Reading a nanobody interface, substitution by substitution

The target is an aldehyde-activating protein from Alphaproteobacteria. Its site is a surface of strands bordered by loops and a helix, mixing polar, charged and hydrophobic side chains.

Target sequence: MTKMHTASCKCGRVSFEIELDSYNVGICHCSDCQKISGSHFANIYHKDEIKFQGAEFITVYDSSDWAKRAFCGVCGSNLYYKFKQAEGYSLAAGLFDDQRDFTLQTQLFVDKKPAYLNIANVTEDMTEAEIRAKYNF

Starting nanobody (VHH) sequence: EVQLVESGGGLVQPGRSLTLSCAASGSISDSNLMGWYRQAPGKQRELVAAIAGSRTQYADSVKGRFTISRDNAKNSIYLQMNSLRPEDTALYYCARNDAGFGIENYWGQGTQVTVSS

Backbone model:
């Protein structure tokens, strides 16, 4: 049974409502995520297209050959990462109004995690090499 | 593709023990996150126990009573449930994480555990 979830940027100009098939949260520790988010990037994956309210306020940054990133151009809220080889969106978990059912299950690029950070949750961890091997890039 | 098959559920009296098993059809590695979830009627599915490598995590309500373990040679995880209580009554699901950008768990069909006198 899926449930509709509401999400918005800090200023409220960008918002959306989607059905989540999964409450799995992943953390990305890659250097790009750290620079863009100020720390690791906690996200939840959504495979379908999203109808954004306030889409004119979204700024898309083509960050690499394999990734696009988006944020609210007014308030700066991080919205998503989009891996170009995947169909869906890695949505910033902090955008969602109700996160009580979310569970942290995955950490990506764990070889890039800074030493000051230790995450207590039991997760499936992948290094950069393991990720590149899985997606052949 | 991974298929998960739970077994070992049943009707037991309070204070007794039960061992659940979950066999995976595909190969699993030590680093894969696997776990047990449970759902009582009318309630949300909740995490009971998780294992990845040597690390384990338990819901507060089961700590000290339940133990998760893994046997990679048999592609299986287990849940040893001791000192069972009526509130442990639920459908118990095995789950395996598929780490990556498009994350969903693979789920088993569940095995019923009923704790009643």
């Amino acid at each position: 049974m899926t449930k509709m979830h509401t999400a918005s940027c800090k200023c409220g100009r960008v918002s959306f409502e989607i059905e989540l098939d999964s409450y799995n949260v992943g953390i990305c520790h890659c250097s790009d995520c750290q620079k863009i988010s100020g720390s690791h990037f906690a996200n939840i994956y959504h495979k379908d297209e999203i109808k954004f309210q306030g889409a004119e306020f979204i700024t898309v940054y083509d960050s690499s050959d394999w990734a696009k990133r988006a944020f609210c151009g007014v308030c700066g809220s991080n919205l998503y990462y989009k891996f170009k080889q995947a169909e869906g969106y890695s949505l910033a978990a902090g955008l969602f109004d109700d996160q009580r059912d979310f569970t942290l299950q995955t950490q990506l690029f764990v070889d890039k995690k800074p030493a000051y950070l230790n995450i207590a949750n039991v997760t499936e961890d992948m290094t950069e090499a393991e990720i590149r091997a899985k997606y052949n890039f | 593709e991974v298929q998960l098959v739970e077994s070992g559920g049943g009707l037991v009296q309070p204070g007794r023990s039960l061992t659940l098993s979950c066999a995976a059809s595909g190969s699993i590695s030590d680093s894969n996150l696997m776990g047990w979830y449970r759902q009582a009627p009318g309630k949300q599915r909740e995490l009971v126990a998780a294992i990845a490598g040597s690390r384990t995590q338990y819901a507060d309500s089961v700590k000290g009573r339940f133990t998760i373990s893994r046997d990679n040679a048999k592609n299986s995880i287990y849940l040893q449930m001791n000192s069972l209580r009526p509130e442990d009554t639920a459908l118990y699901y095995c789950a395996r994480n598929d780490a990556g950008f498009g994350i969903e768990n693979y789920w088993g069909q569940g095995t019923q555990v009923t704790v009643s006198s």

The structures and outcomes in this ranked series of variants are computer predictions, and none is measured. Numbering runs sequentially along each chain, without an antibody scheme. Substitutions are always in the binder, and target residues are identified as such.

At the start, the binder's L33 in CDR1, with R55 and Q57 in CDR2, lies along the target stretch from V122 to D125. In CDR3, F101 sits among hydrophobic target residues, while I103 and N105 meet target N24. Each candidate is built on the best design so far, called the template, and compared with it. Its substitutions carry forward only if it becomes the template.

What does L33I do in CDR1?

Prediction: It is strongly disfavored by the calculation. Leucine rests against target Q105, V122, T123 and E124, and its backbone hydrogen-bonds to that glutamate. The isoleucine candidate cannot be placed reliably. Both residues are hydrophobic and equally large, so branching close to the backbone may be the difficulty.

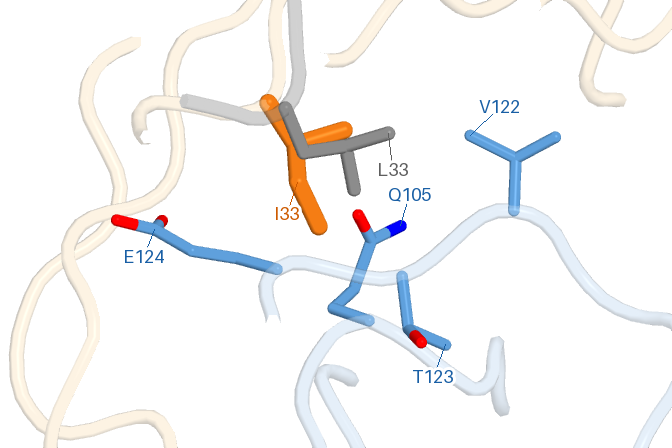
L33I is shown with the old side chain in gray, the new one in orange, and target Q105, V122, T123 and E124 in blue. The close-ups each come from a single predicted structure, whose polar contacts are dashed; the text counts only contacts that most of the models share.

How does S31K in CDR1 fare together with D98S in CDR3?

Prediction: The pair is predicted to strengthen binding and becomes the template. S31 only grazes target E124, whereas lysine reaches a salt bridge with target E130 and a hydrogen bond to the target's D125 backbone. Position 98 gives up its salt bridge to target K134. A more positive binder plausibly suits this acidic patch, though neither substitution is tested alone.

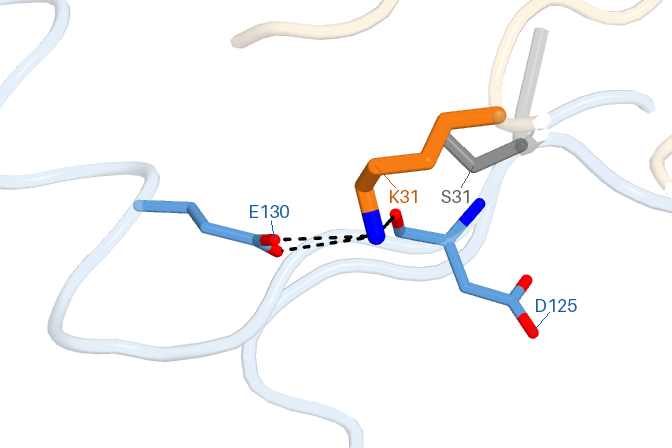
S31K is shown beside target D125 and E130.

What follows from G100E and N105S, both in CDR3?

Prediction: The calculation disfavors them. Serine keeps the hydrogen bond to target N24. Glutamate only brushes target K134 and Y135, forming no salt bridge, while the binder's L33, N97 and A99 each lose contact with part of the site. Replacing the flexible glycine may shift the loop.

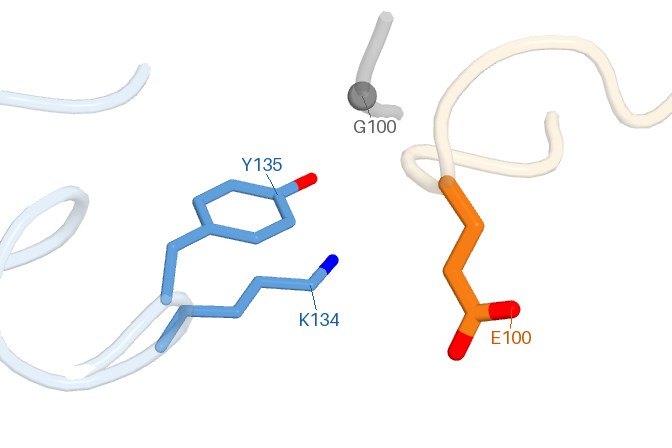
G100E is shown near target K134 and Y135, with the old binder laid onto the new pose.

Suppose CDR2 takes T56W and Q57N while CDR3 takes N105H. What then?

Prediction: Binding is expected to weaken. Tryptophan, like threonine, scarcely meets target V122. The shorter N57 still lies against that valine but loses the hydrogen bond to its backbone. Histidine adds a bond to target Q105 as the binder's N97 loses one, so the shortened reach at 57 is a possible cause.

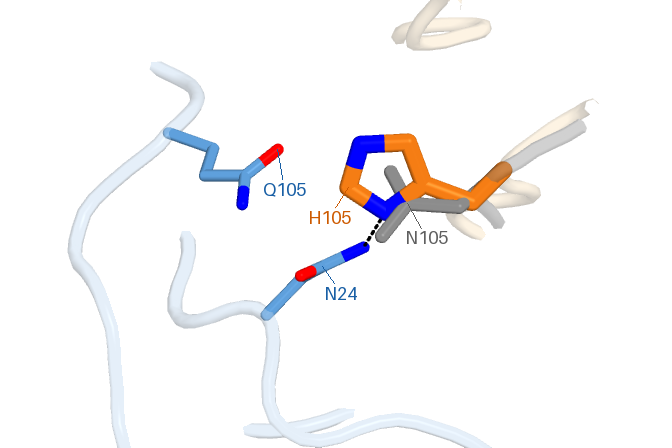
N105H is shown with target N24 and Q105.

How does CDR3 respond to N97Q with G100D?

Prediction: This candidate is heavily disfavored by the calculation. In the template, N97 hydrogen-bonds to target Q105 and G100 skims the target's helix and strands. No dependable arrangement emerges for the candidate, so the contacts cannot say whether the longer amide or the added charge matters more.

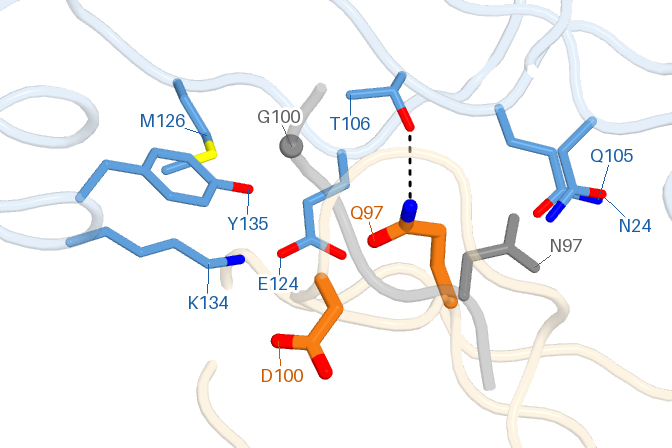
N97Q and G100D are shown with target residues including Q105, E124, K134 and Y135.

What about T56S in CDR2, with A99R and N105Q in CDR3?

Prediction: Together they are predicted to weaken binding. Arginine retains alanine's contacts and adds bonds to target E130 and the target's D125 backbone. Position 105 still bonds to target N24, and 56 stays peripheral, but F101 loses its packing against target Y81. The binder's K31 already serves arginine's new partners, so those additions may be redundant.

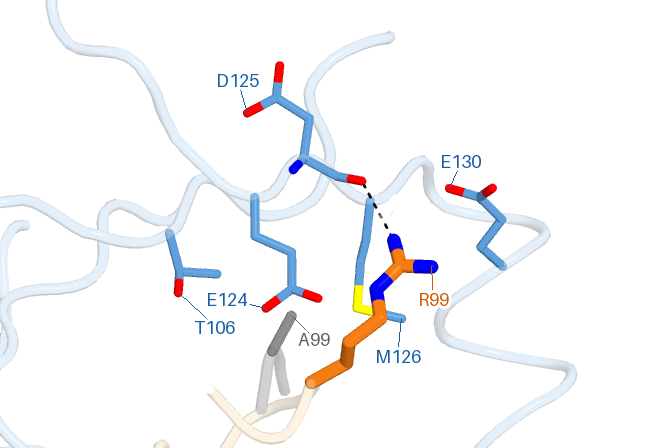
A99R is shown among target T106, E124, D125, M126 and E130.

What happens when L33R, Q57T and G100V alter all three CDRs?

Prediction: Modelled binding weakens sharply, and the binder has no trustworthy placement. A charge replaces the closely packed leucine, a shorter residue replaces the glutamine that bonds to target V122, and a branched one replaces glycine. Any of these could be responsible.

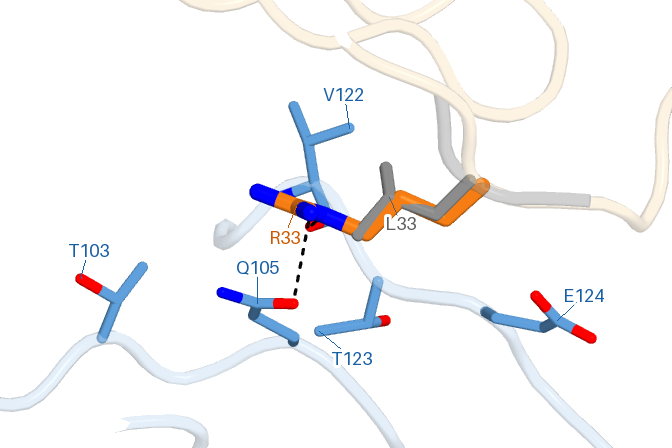
L33R is shown with target T103, Q105, V122, T123 and E124.

Where do N97F and I103R in CDR3 leave the design?

Prediction: The calculation disfavors the pair. Phenylalanine leans on target Q105 but cannot make asparagine's hydrogen bond to it. Arginine trades isoleucine's packing against target N24 for a hydrogen bond to target N43. Either exchange may cost more than it returns.

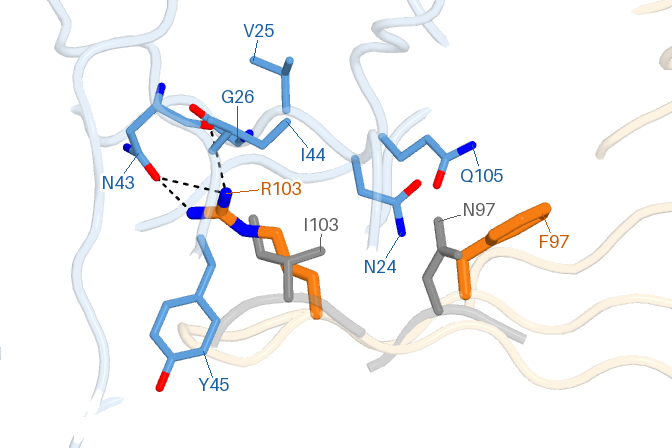
I103R and N97F are shown with target residues including N24, N43 and Q105.

What comes of combining Q57N in CDR2 with N97F and E104P in CDR3?

Prediction: Binding is predicted to weaken greatly. The candidate's position is too uncertain to read contacts from. It replaces side chains that hydrogen-bond to target V122 and Q105, and although E104 hardly meets the target, proline there could restrict the loop's shape.

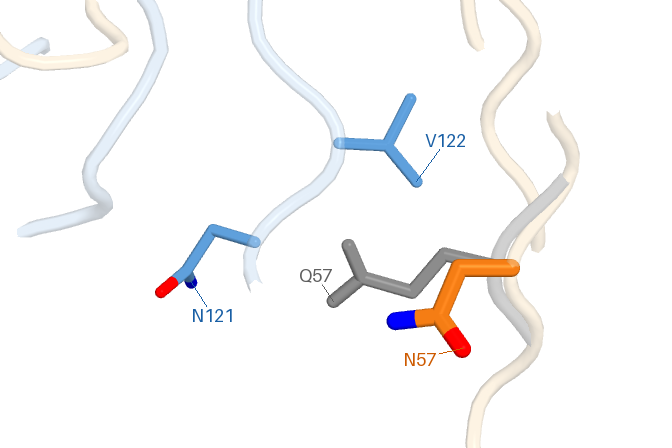
Q57N is shown near target N121 and V122, with the variant laid onto the earlier design's pose.

How does I103N fare alone in CDR3?

Prediction: It is favored by the calculation and joins the template. Isoleucine simply rests on target N24. Asparagine keeps that packing and hydrogen-bonds to target T106 and to the backbone of target N24 and V25. An amide both donates and accepts hydrogen bonds, which likely suits these exposed strand groups enough to offset N97's lost bond to target Q105.

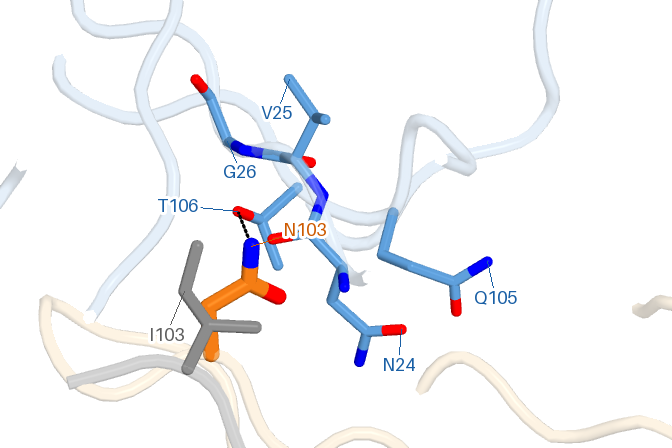
I103N is shown with target N24, V25, G26, Q105 and T106.

What is the effect of N32F and L33I in CDR1, plus E104Q in CDR3?

Prediction: The calculation strongly disfavors them and finds no convincing complex. Phenylalanine cannot supply N32's hydrogen bond to target E124. However, L33I alone has a similar outcome, so little can be concluded about its companions.

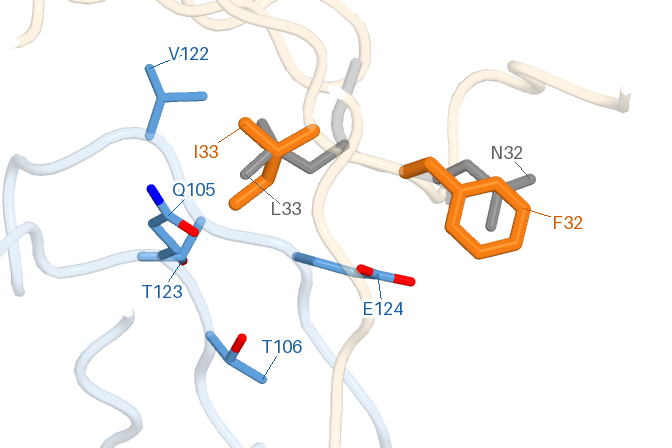
L33I and N32F are shown with target Q105, T106, V122, T123 and E124.

What if CDR3 now takes N103E?

Prediction: Weaker binding is expected. The residue's own backbone still bonds to target N24, but the packing and side-chain hydrogen bonds disappear. A carboxylate cannot donate to backbone carbonyls, which suggests that polarity alone is insufficient here.

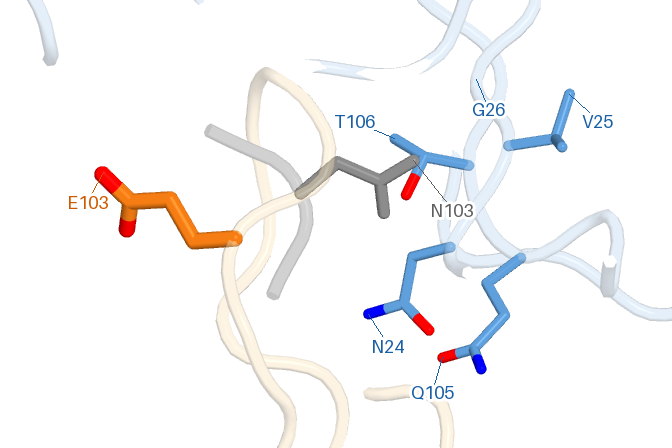
N103E is shown with target N24, V25, G26, Q105 and T106.

What does S98M do in the same loop?

Prediction: Computed binding is essentially unchanged, and the template stays. Methionine only grazes target K134, and the backbones of binder residues 98 and 99 lose their hydrogen bonds to it. The contacts do not explain why this costs so little.

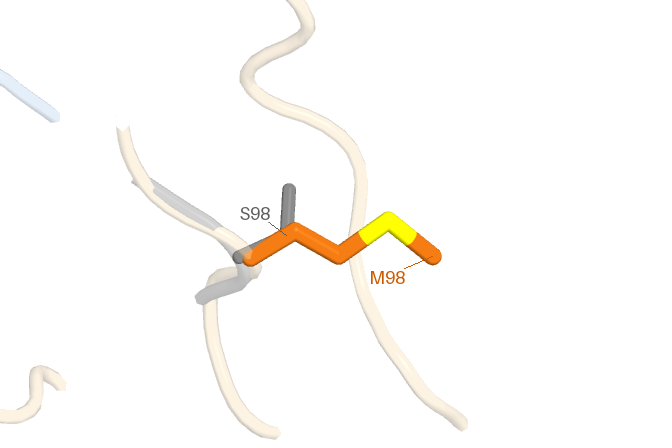
S98M is shown with no target residue close enough to be drawn.

How do R55L in CDR2 and A99Q in CDR3 fare together?

Prediction: They are strongly disfavored by the calculation, which yields no reliable placement. Leucine cannot reproduce arginine's salt bridge to target D125 or its bond to the target's T123 backbone. Glutamine adds bulk where alanine meets target E124. The lost charge is a plausible cause, but it is not isolated.

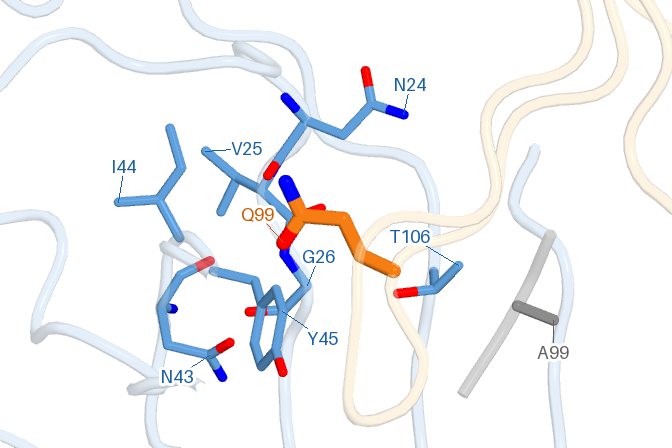
A99Q is shown with target residues including N24, N43 and T106, with the variant laid onto the earlier design's pose.

What about the adjacent CDR3 substitutions G102V, N103Q and E104T?

Prediction: The calculation favors this candidate, which becomes the template. Valine packs against target Y45, which glycine only brushes. Glutamine keeps a bond to the target's N24 backbone, gives up those to target V25 and T106, and reaches target G26 and N43. The T104 backbone bonds to target N24, and N97 gains bonds to target N24, Q105 and T106. Added packing and a longer amide may both help, but the credit belongs to the group.

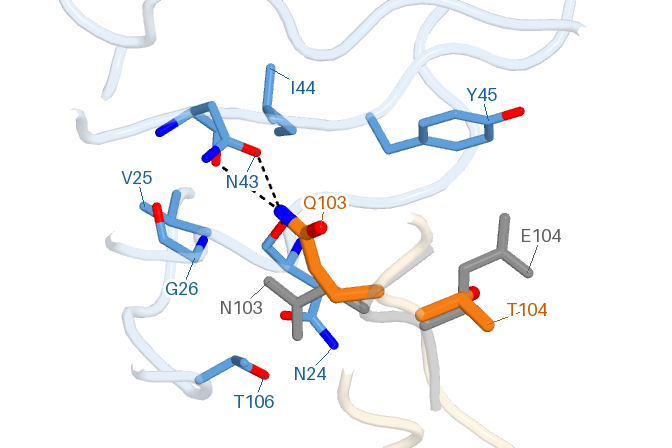
N103Q and E104T are shown with target residues including N24, G26, N43 and Y45.

What results from L33W, R55K and G100N, one in each CDR?

Prediction: Binding is predicted to weaken markedly. Tryptophan bonds to the target's V122 backbone but loses leucine's packing along target V122 to E124. Lysine, though still positive, loses the links to target T123 and D125. N100 packs against target K134 and Y135, and new framework contacts suggest that the binder shifts to accommodate the bulk.

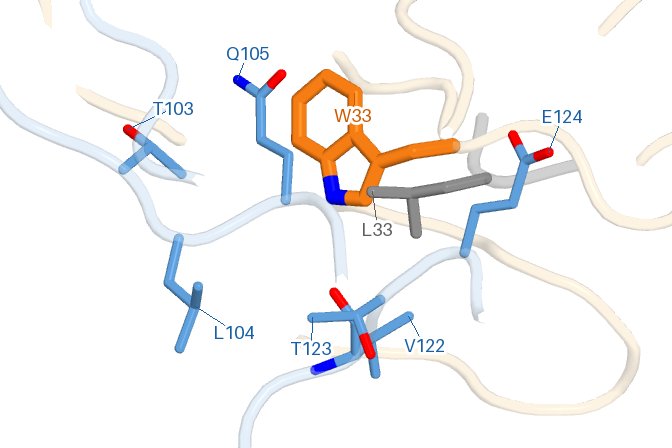
L33W is shown with target residues including Q105, V122, T123 and E124.

How does CDR2 respond to R55F, T56D and Q57N?

Prediction: The calculation heavily disfavors the combination, and no credible pose results. Phenylalanine cannot form the salt bridge to target D125, aspartate adds negative charge near an acidic stretch, and asparagine may again fall short of the target's V122 backbone. Their separate effects are unknown.

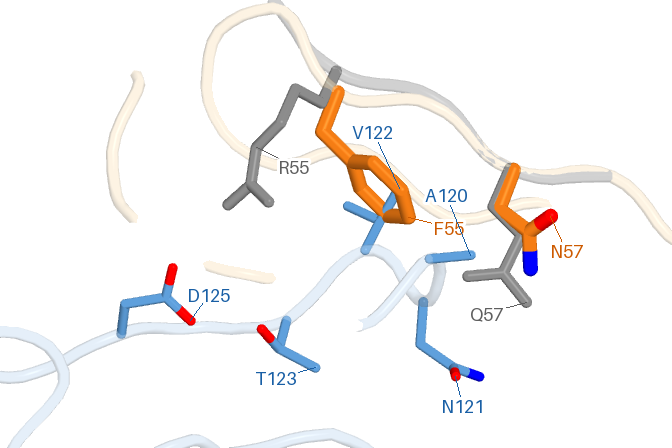
R55F and Q57N are shown with target residues including V122, T123 and D125, with the variant laid onto the earlier design's pose.

The best design overall carries S31K, D98S, G102V, I103Q and E104T. It is predicted to bind far more strongly than the start, and its interface is modelled with confidence.

Final sequence: EVQLVESGGGLVQPGRSLTLSCAASGSISDKNLMGWYRQAPGKQRELVAAIAGSRTQYADSVKGRFTISRDNAKNSIYLQMNSLRPEDTALYYCARNSAGFVQTNYWGQGTQVTVSS

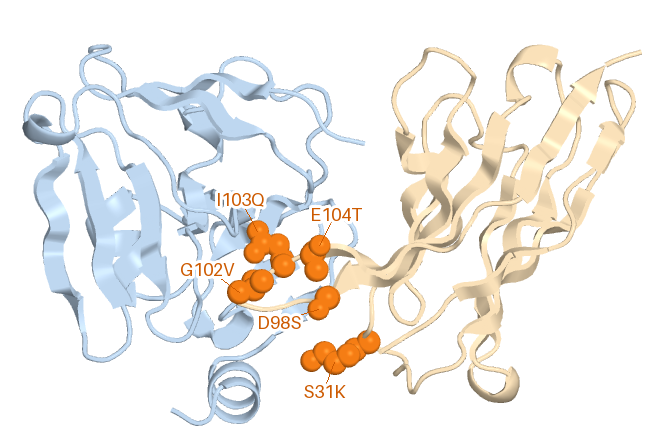
The whole final complex is shown with the target in pale blue, the binder in pale orange, and side chains that differ from the start as orange spheres.

Along the target's V122 to E130 region, the predictions favor a binder with leucine at 33, lysine at 31 and arginine at 55 for the acidic residues, and hydrogen-bonding amides at N32 and Q57. The binder's F101 fills a hydrophobic pocket that includes target Y81, F83, L108, I131 and Y135, although no alternative is tested there. Around target N24, they favor a neutral amide at binder position 103, accompanied by N97, N105 and T104, with V102 against target Y45.

The clearest things to avoid are isoleucine at 33 and glutamate at 103, each disfavored alone. Other replacements of the binder's L33, and those of R55, Q57, N97, A99, G100 and N105, appear only in disfavored combinations, so the case for keeping each is less direct. Position 98 accepts serine or methionine. Overall, the predictions favor side chains whose shape and reach match the target's backbone and charges, with small residues kept at 99 and 100.